Designing a nanobody against a plasmid stabilization protein

The target is a plasmid stabilization protein from unclassified Ignavibacteria.

Target sequence, possibly a single domain: MKVELRKSAIKDLEKIHPSIKQRIVLALFSLENFPNVPNLKRLVNFDYAYRMRVGDYRILFDNMDNTIFVARIINRKDSYKKK

Starting nanobody, numbered sequentially along the chain: QVQLVESGGGLVQAGDSLRLSCAASGRTYSIYLTGWFRQALGKEREFVAVIDWLGVITYYTDSVKGRFTISRDNAKNTVYLQMNSLKPEDTAVYYCARQNGPRGLRAFTASNYDYWGQGTQVTVSS

Predicted starting complex, target first:
Amino acid sequence: MKVELRKSAIKDLEKIHPSIKQRIVLALFSLENFPNVPNLKRLVNFDYAYRMRVGDYRILFDNMDNTIFVARIINRKDSYKKK
Amino acid sequence: QVQLVESGGGLVQAGDSLRLSCAASGRTYSIYLTGWFRQALGKEREFVAVIDWLGVITYYTDSVKGRFTISRDNAKNTVYLQMNSLKPEDTAVYYCARQNGPRGLRAFTASNYDYWGQGTQVTVSS
Repeated sequence: MKVELRKSAIKDLEKIHPSIKQRIVLALFSLENFPNVPNLKRLVNFDYAYRMRVGDYRILFDNMDNTIFVARIINRKDSYKKK
Repeated sequence: QVQLVESGGGLVQAGDSLRLSCAASGRTYSIYLTGWFRQALGKEREFVAVIDWLGVITYYTDSVKGRFTISRDNAKNTVYLQMNSLKPEDTAVYYCARQNGPRGLRAFTASNYDYWGQGTQVTVSS
């Protein structure tokens, strides 16, 4: 499984505190094993198909043609903003 | 397709420093590891150091820890290996390598890397 970050996810990563950033990078590497990843939820929202939880953060992504496209990496308190 | 070119090798004396460069070109995935390996004459290729695409995760083999530093310059698409306090046992051909996408953090075995440079010779005389 290949994993790519969209520009929005790259921008999200820049804002993340260094203390949690390593855990998020490790979680992004684990997506190679999709669907066998922890804290995964399928979403019914058209913006993105899946969510993976990492502490207070959510990794929002789609799977297309054997590639994971990571759209957002956001704090749970901002998850209502669906981008 | 990724192409990797190492540079910066040479002949130095024990205690000297060198900086190796690994310049990358071509298409890549946004998430990957870049590693340095080395091969001394008559020996198997061995892991030296690794860095992720953001520079957040680094690891070193025990024999170089504290002496070598891996780093990256994203603007130049280049990974560096700063080698300080060089010893004769550091003599080897040094290779950089990159994954074609994520392999988890399976950094220590050459078979987990998809793209390889041609190598640069480092020779440390006593």

All structures and outcomes here are computed predictions that no measurement has verified.

1. What happens when the binder changes tyrosine 32 to valine, isoleucine 57 to leucine and glycine 104 to leucine? Tyr32 grazes target Phe29, Ile57 rests on target Val25 and Leu26, and the Gly104 backbone hydrogen-bonds to target Glu32. The variant ranks higher and becomes the best design so far. Leu57 adds target Gln22 and Phe29 to its contacts, Leu104 trades the hydrogen bond for contact with that same ring, and Val32 still only grazes it. Nonpolar cover around the ring probably outweighs the losses, which include binder Arg103's backbone bond and binder Leu105's contacts, though no single mutation can take the credit.

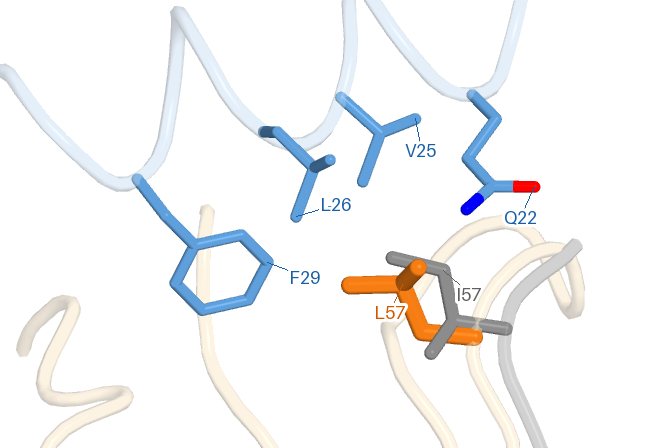
Binder isoleucine 57 to leucine, with the old side chain gray, the new one orange, and target Gln22, Val25, Leu26 and Phe29 blue. Dashes in these pictures mark polar contacts in a single prediction; some don't hold up in repeat predictions, and the text doesn't count them.

2. How does the binder respond to tyrosine 29 to glycine and arginine 103 to methionine? Tyr29 forms a backbone-to-backbone hydrogen bond with target Leu5 and touches target Ile10, while Arg103 lies against target Glu32. Predicted affinity decreases sharply, and the binder can no longer be placed reliably. Glycine may loosen the paired backbone, and methionine removes a positive charge beside an acidic residue.

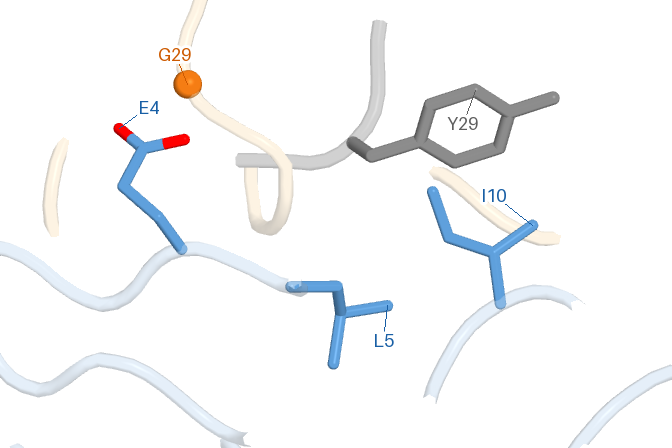
Binder tyrosine 29 to glycine, overlaid on the earlier pose, with target Glu4, Leu5 and Ile10.

3. What does leucine 54 to phenylalanine do on its own? In the best design so far, binder Leu54 touches target Val25. The mutation is expected to enhance affinity and is carried forward. Phe54 meets target Leu5, Ile10 and Leu13, while binder Trp53 shifts from target Leu5 and Phe29 to Ile10. The larger ring seems to suit this nonpolar patch where strand meets helix.

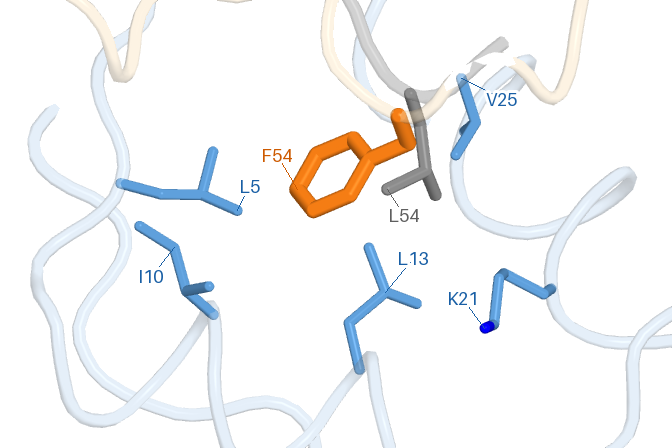
Binder leucine 54 to phenylalanine among target Leu5, Ile10, Leu13, Lys21 and Val25.

4. What about tyrosine 29 to isoleucine, where the binder pairs with the backbone of target Leu5 and touches target Ile10? The ranking is essentially unchanged, so tyrosine stays. Ile29 preserves both interactions, suggesting that neither needs an aromatic ring.

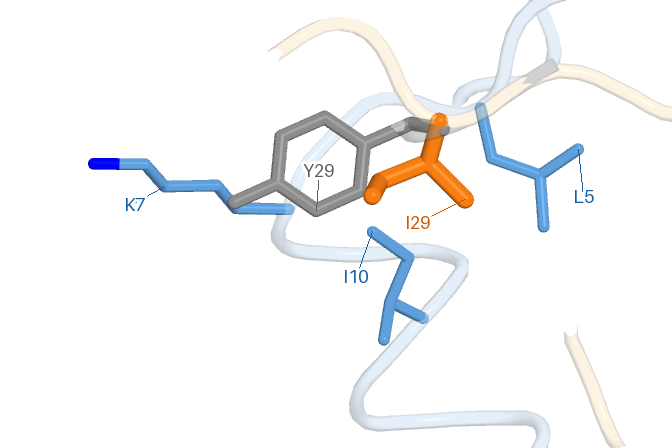
Binder tyrosine 29 to isoleucine beside target Leu5, Lys7 and Ile10.

5. What follows from asparagine 100 to aspartate, proline 102 to tryptophan and leucine 104 to valine in the binder's CDR3 loop? Asn100 brushes target Lys2, Pro102 nestles among target Lys2, Val3, Phe29 and Glu32, and Leu104 leans on target Phe29. This variant ranks far lower, with no dependable binding geometry. Tryptophan may be too bulky for the proline's niche, although the other mutations could also contribute.

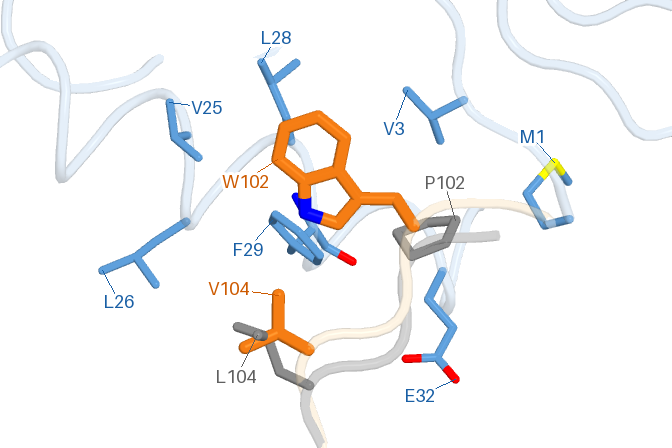
Binder proline 102 to tryptophan and leucine 104 to valine, overlaid on the earlier pose, near target Val3, Phe29 and Glu32.

6. How does the binder fare with leucine 57 to isoleucine, glycine 101 to glutamine and proline 102 to isoleucine? Leu57 lies along the target helix from Gln22 to Phe29, Gly101 skims target Met1, and Pro102 bridges that helix and the target's first strand. The design underperforms badly in silico, and its placement is uncertain. Glycine and proline have unusual backbone preferences, so replacing both may reshape the loop.

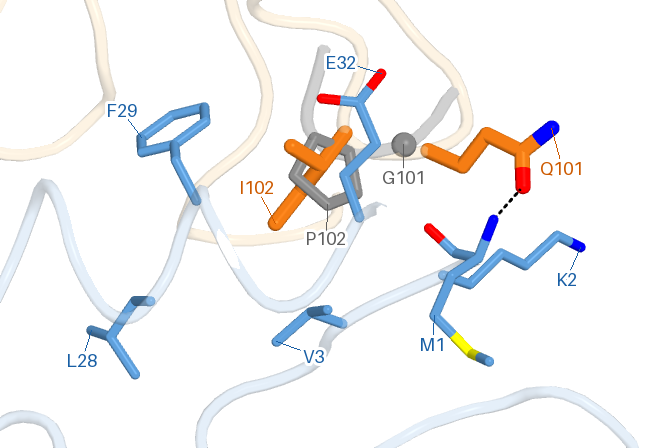
Binder proline 102 to isoleucine and glycine 101 to glutamine near target Met1, Val3, Phe29 and Glu32.

7. What if the binder takes valine 32 to histidine and glycine 101 to valine? The old residues make only glancing contact with target Phe29 and Met1, respectively. Predicted affinity falls steeply, and no convincing complex emerges. Such light contacts do not explain the drop, which may instead reflect loop shape.

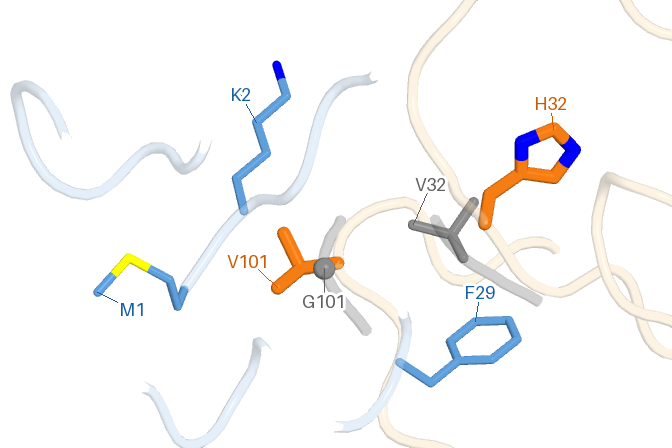
Binder glycine 101 to valine and valine 32 to histidine with target Met1, Lys2 and Phe29.

8. What comes of restoring two starting residues, through valine 32 to tyrosine and leucine 104 to glycine? Binder Val32 is at the fringe of target Phe29, and binder Leu104 sits against it. The result ranks far below the best design so far. Tyr32 hydrogen-bonds to the backbone of target Val3, and the CDR3 backbone bonds to target Glu32 return. However, binder Tyr29 and Ile31 lose their backbone pairing with target Leu5 and Val3. That pairing and the leucine's nonpolar contact appear to be worth more than the bonds gained.

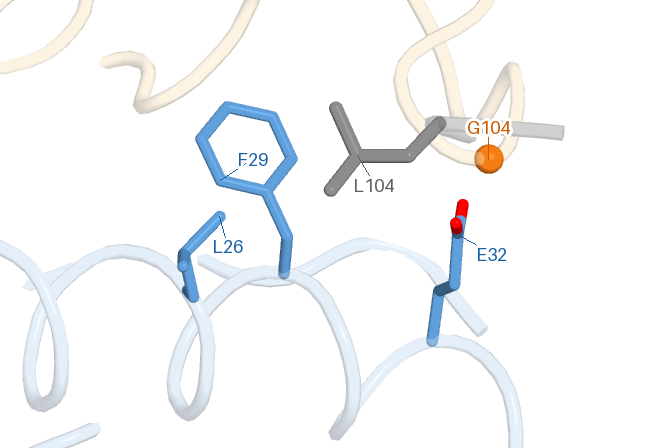
Binder leucine 104 to glycine beside target Leu26, Phe29 and Glu32.

9. Where do tyrosine 29 to phenylalanine, serine 30 to asparagine and arginine 103 to tyrosine take the binder? Tyr29 engages target Leu5 and Ile10, Ser30 brushes target Val3 and Glu4, and Arg103 touches target Glu32. Together they are expected to reduce affinity greatly. Asn30 hydrogen-bonds to target Glu4 and Leu5, Tyr103 stays on target Glu32, and binder Arg106 gains a salt bridge there. But the binder's new Phe29 moves to target Lys2, Val3 and Thr67, giving up its backbone pairing. The added polar bonds apparently cannot offset this shift.

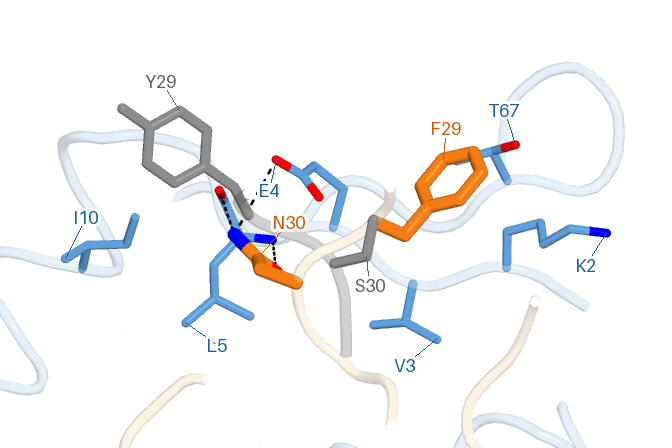
Binder tyrosine 29 to phenylalanine and serine 30 to asparagine, with the old binder overlaid on the new pose, near target Lys2, Val3, Glu4, Leu5 and Thr67.

10. What is the effect of tyrosine 29 to isoleucine, aspartate 52 to methionine and leucine 104 to isoleucine? Binder Tyr29 meets target Leu5 and Ile10, while binder Asp52 and Leu104 both touch target Phe29. The variant ranks much lower and has no trustworthy placement. Since Ile29 alone is neutral in round 4, the likelier cause is one or both changes beside the target's ring.

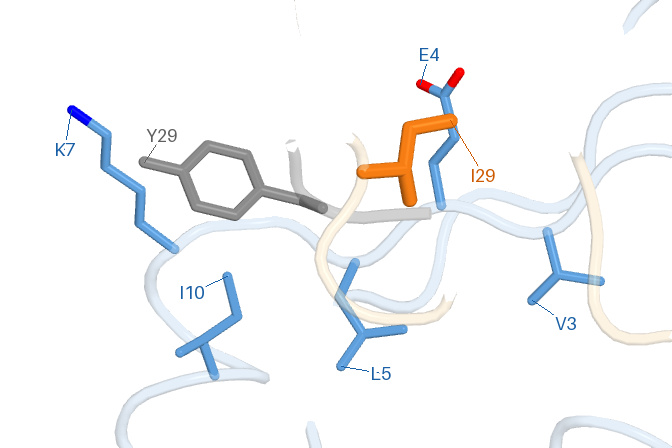
Binder tyrosine 29 to isoleucine, overlaid on the earlier pose, with target Leu5, Lys7 and Ile10.

11. How do tyrosine 29 to valine and threonine 109 to serine compare with the best design so far? Binder Tyr29 still meets target Leu5 and Ile10, while binder Thr109 has no consistent contact. The pair outperforms it in silico, and both mutations are kept. Val29 retains the old interactions and also nestles against target Leu5, while Ser109 remains off the interface. As in round 4, binder Thr28 reaches target Glu4 and binder Phe54 exchanges target Ile10 for Val25. Compact, strand-favoring valine plausibly fits this edge well, but its effect cannot be separated from the serine's.

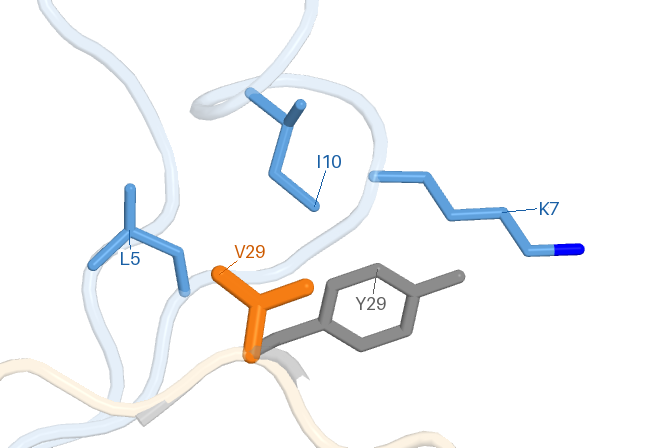
Binder tyrosine 29 to valine beside target Leu5, Lys7 and Ile10.

12. What do valine 32 to tyrosine, phenylalanine 54 to leucine and leucine 105 to proline do to this updated binder? Val32 grazes target Phe29, Phe54 contacts target Leu5, Leu13 and Val25, and Leu105 has no lasting partner. Predicted affinity decreases greatly, leaving the binding mode unresolved. Undoing round 3 probably contributes, and the tyrosine or proline may disturb the loops.

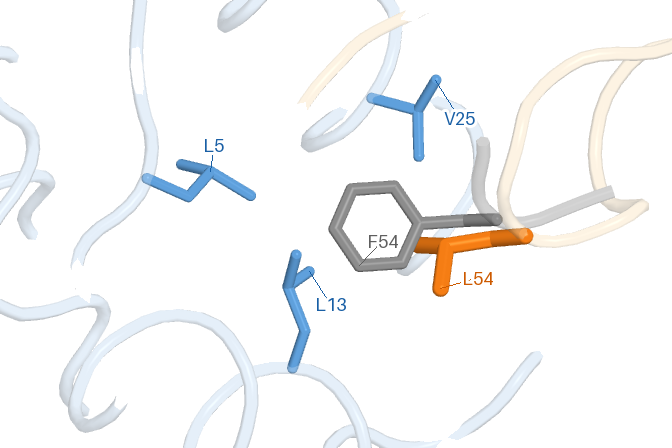
Binder phenylalanine 54 to leucine among target Leu5, Leu13 and Val25.

13. What if valine 32 to tyrosine and phenylalanine 54 to leucine come with leucine 104 to asparagine instead? The first two binder residues have the contacts just described, and Leu104 rests on target Phe29. This combination also ranks far lower and cannot be positioned with confidence. A polar amide is likely a poor substitute for leucine on the ring, though the two shared mutations could explain the drop themselves.

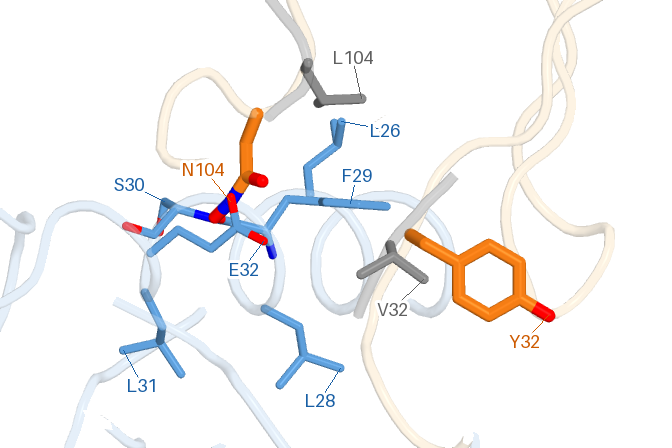
Binder leucine 104 to asparagine and valine 32 to tyrosine near target Leu26, Phe29 and Glu32.

14. How does the binder handle valine 29 to threonine, asparagine 100 to glycine and proline 102 to arginine? Val29 touches target Leu5 and Ile10, Asn100 skims target Lys2, and Pro102 meets target Val3, Phe29 and Glu32. The design underperforms by a wide margin in silico, without a clear docking arrangement. Polar groups at two largely nonpolar contacts may be responsible, as may a more flexible CDR3.

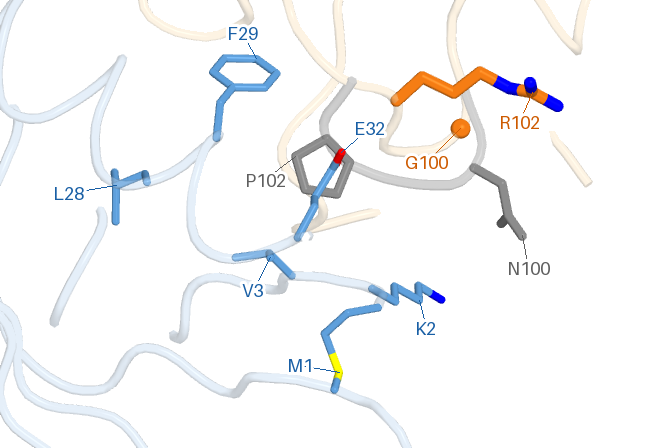
Binder proline 102 to arginine and asparagine 100 to glycine near target Lys2, Val3, Phe29 and Glu32.

15. What results from aspartate 52 to tyrosine, tryptophan 53 to phenylalanine and leucine 104 to tyrosine? Binder Asp52 and Leu104 border target Phe29, and binder Trp53 touches target Ile10. A large loss of affinity is predicted, and the complex is too uncertain to read contacts from. One possibility is that the new tyrosines crowd the target's ring.

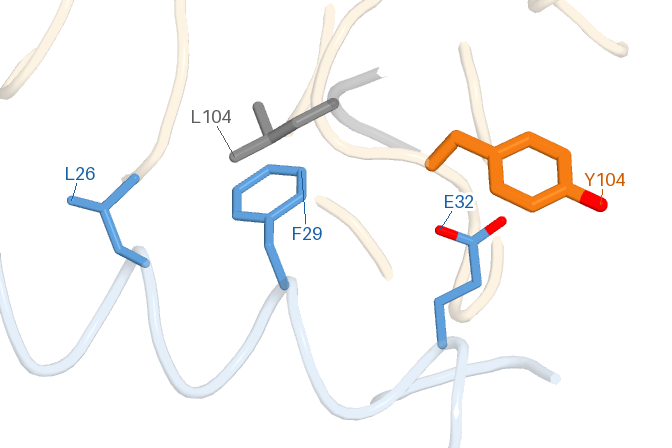
Binder leucine 104 to tyrosine, overlaid on the earlier pose, with target Leu26, Phe29 and Glu32.

16. What happens with valine 29 to methionine and valine 32 to leucine in the binder's CDR1 loop? Val29 pairs with the backbone of target Leu5 and lies against it and target Ile10, while Val32 brushes target Phe29. The variant ranks far lower. Leu32 remains a marginal contact, and Met29 keeps only target Ile10. Binder Ser30 gains a hydrogen bond to target Glu4 as binder Thr28 leaves it. As in rounds 8 and 9, lost backbone pairing is a likely cause.

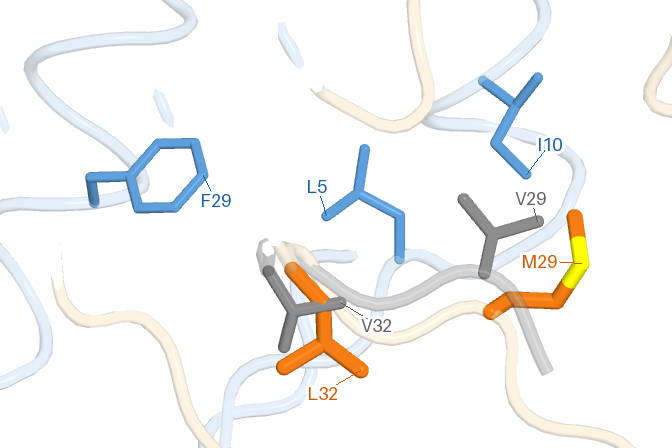
Binder valine 29 to methionine and valine 32 to leucine with target Leu5, Ile10 and Phe29.

17. What does leucine 33 to valine do, at a binder position that touches target Phe29? This single mutation is expected to reduce affinity substantially. Val33 still reaches the ring, but binder Thr28 and Arg103 lose contact with target Glu4 and Glu32, respectively. The local contact does not explain the drop, though the longer leucine may help support the surrounding loops.

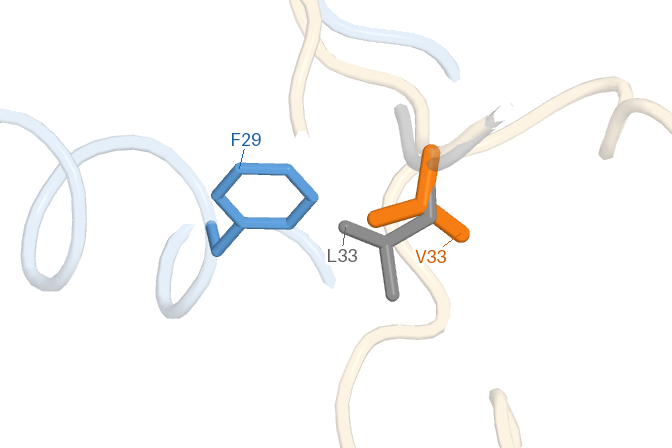
Binder leucine 33 to valine beside target Phe29.

18. How do valine 56 to leucine and leucine 104 to phenylalanine fare? Binder Val56 sits among target Lys21, Gln22 and Val25, and binder Leu104 adjoins target Phe29. The pair ranks far below the best design so far. Phe104 adds target Leu26, but Leu56 retains only target Lys21. The longer side chain at 56 may fit the helix surface poorly, although neither mutation is tested alone.

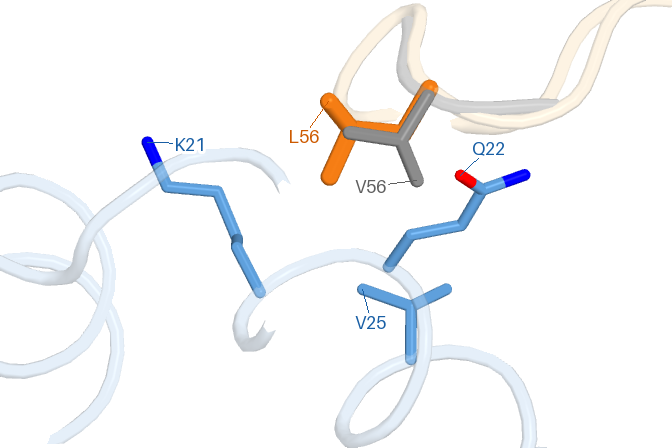
Binder valine 56 to leucine beside target Lys21, Gln22 and Val25.

The best design overall comes from round 11 and carries Val29, Val32, Phe54, Leu57, Leu104 and Ser109. It ranks far higher than the starting nanobody, and its interface is predicted with moderate confidence.

Final sequence: QVQLVESGGGLVQAGDSLRLSCAASGRTVSIVLTGWFRQALGKEREFVAVIDWFGVLTYYTDSVKGRFTISRDNAKNTVYLQMNSLKPEDTAVYYCARQNGPRLLRAFSASNYDYWGQGTQVTVSS

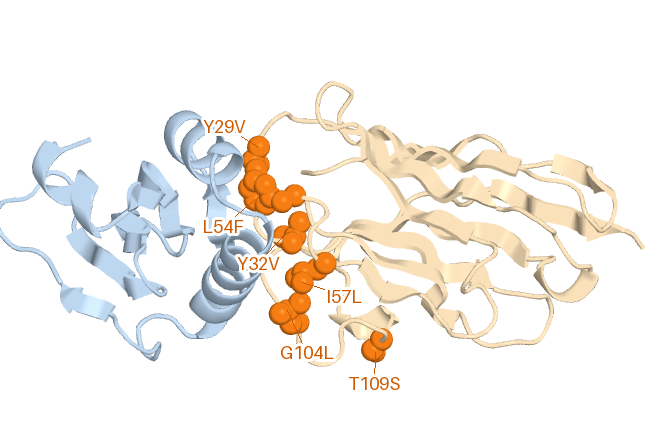
The whole final complex, with the target pale blue, the binder pale orange and side chains that differ from the start as orange spheres.

The predictions favor a binder that pairs with the target's first strand and covers the nonpolar surface beside it. Binder Val29 and Ile31 make backbone hydrogen bonds to target Leu5 and Val3, and their branched, nonpolar side chains suit that edge. Phenylalanine is preferred to leucine at binder position 54, facing target Leu5, Leu13 and Val25, with binder Trp53 nearby on target Ile10. Compact Val56 and longer Leu57 give the binder aliphatic cover along the target helix. Target Phe29 is the hub, surrounded by binder Ile31, Leu33, Asp52, Leu57, Pro102 and Leu104, mostly nonpolar side chains of modest size.

The predictions disfavor shortening binder Leu33 to valine and giving up the strand pairing, even in exchange for new polar bonds. Replacing binder Gly101 or Pro102, enlarging binder residues 52 or 56, and moving away from binder Val32 or Leu104 also accompany large predicted losses, although those warnings come only from mutations made in combination.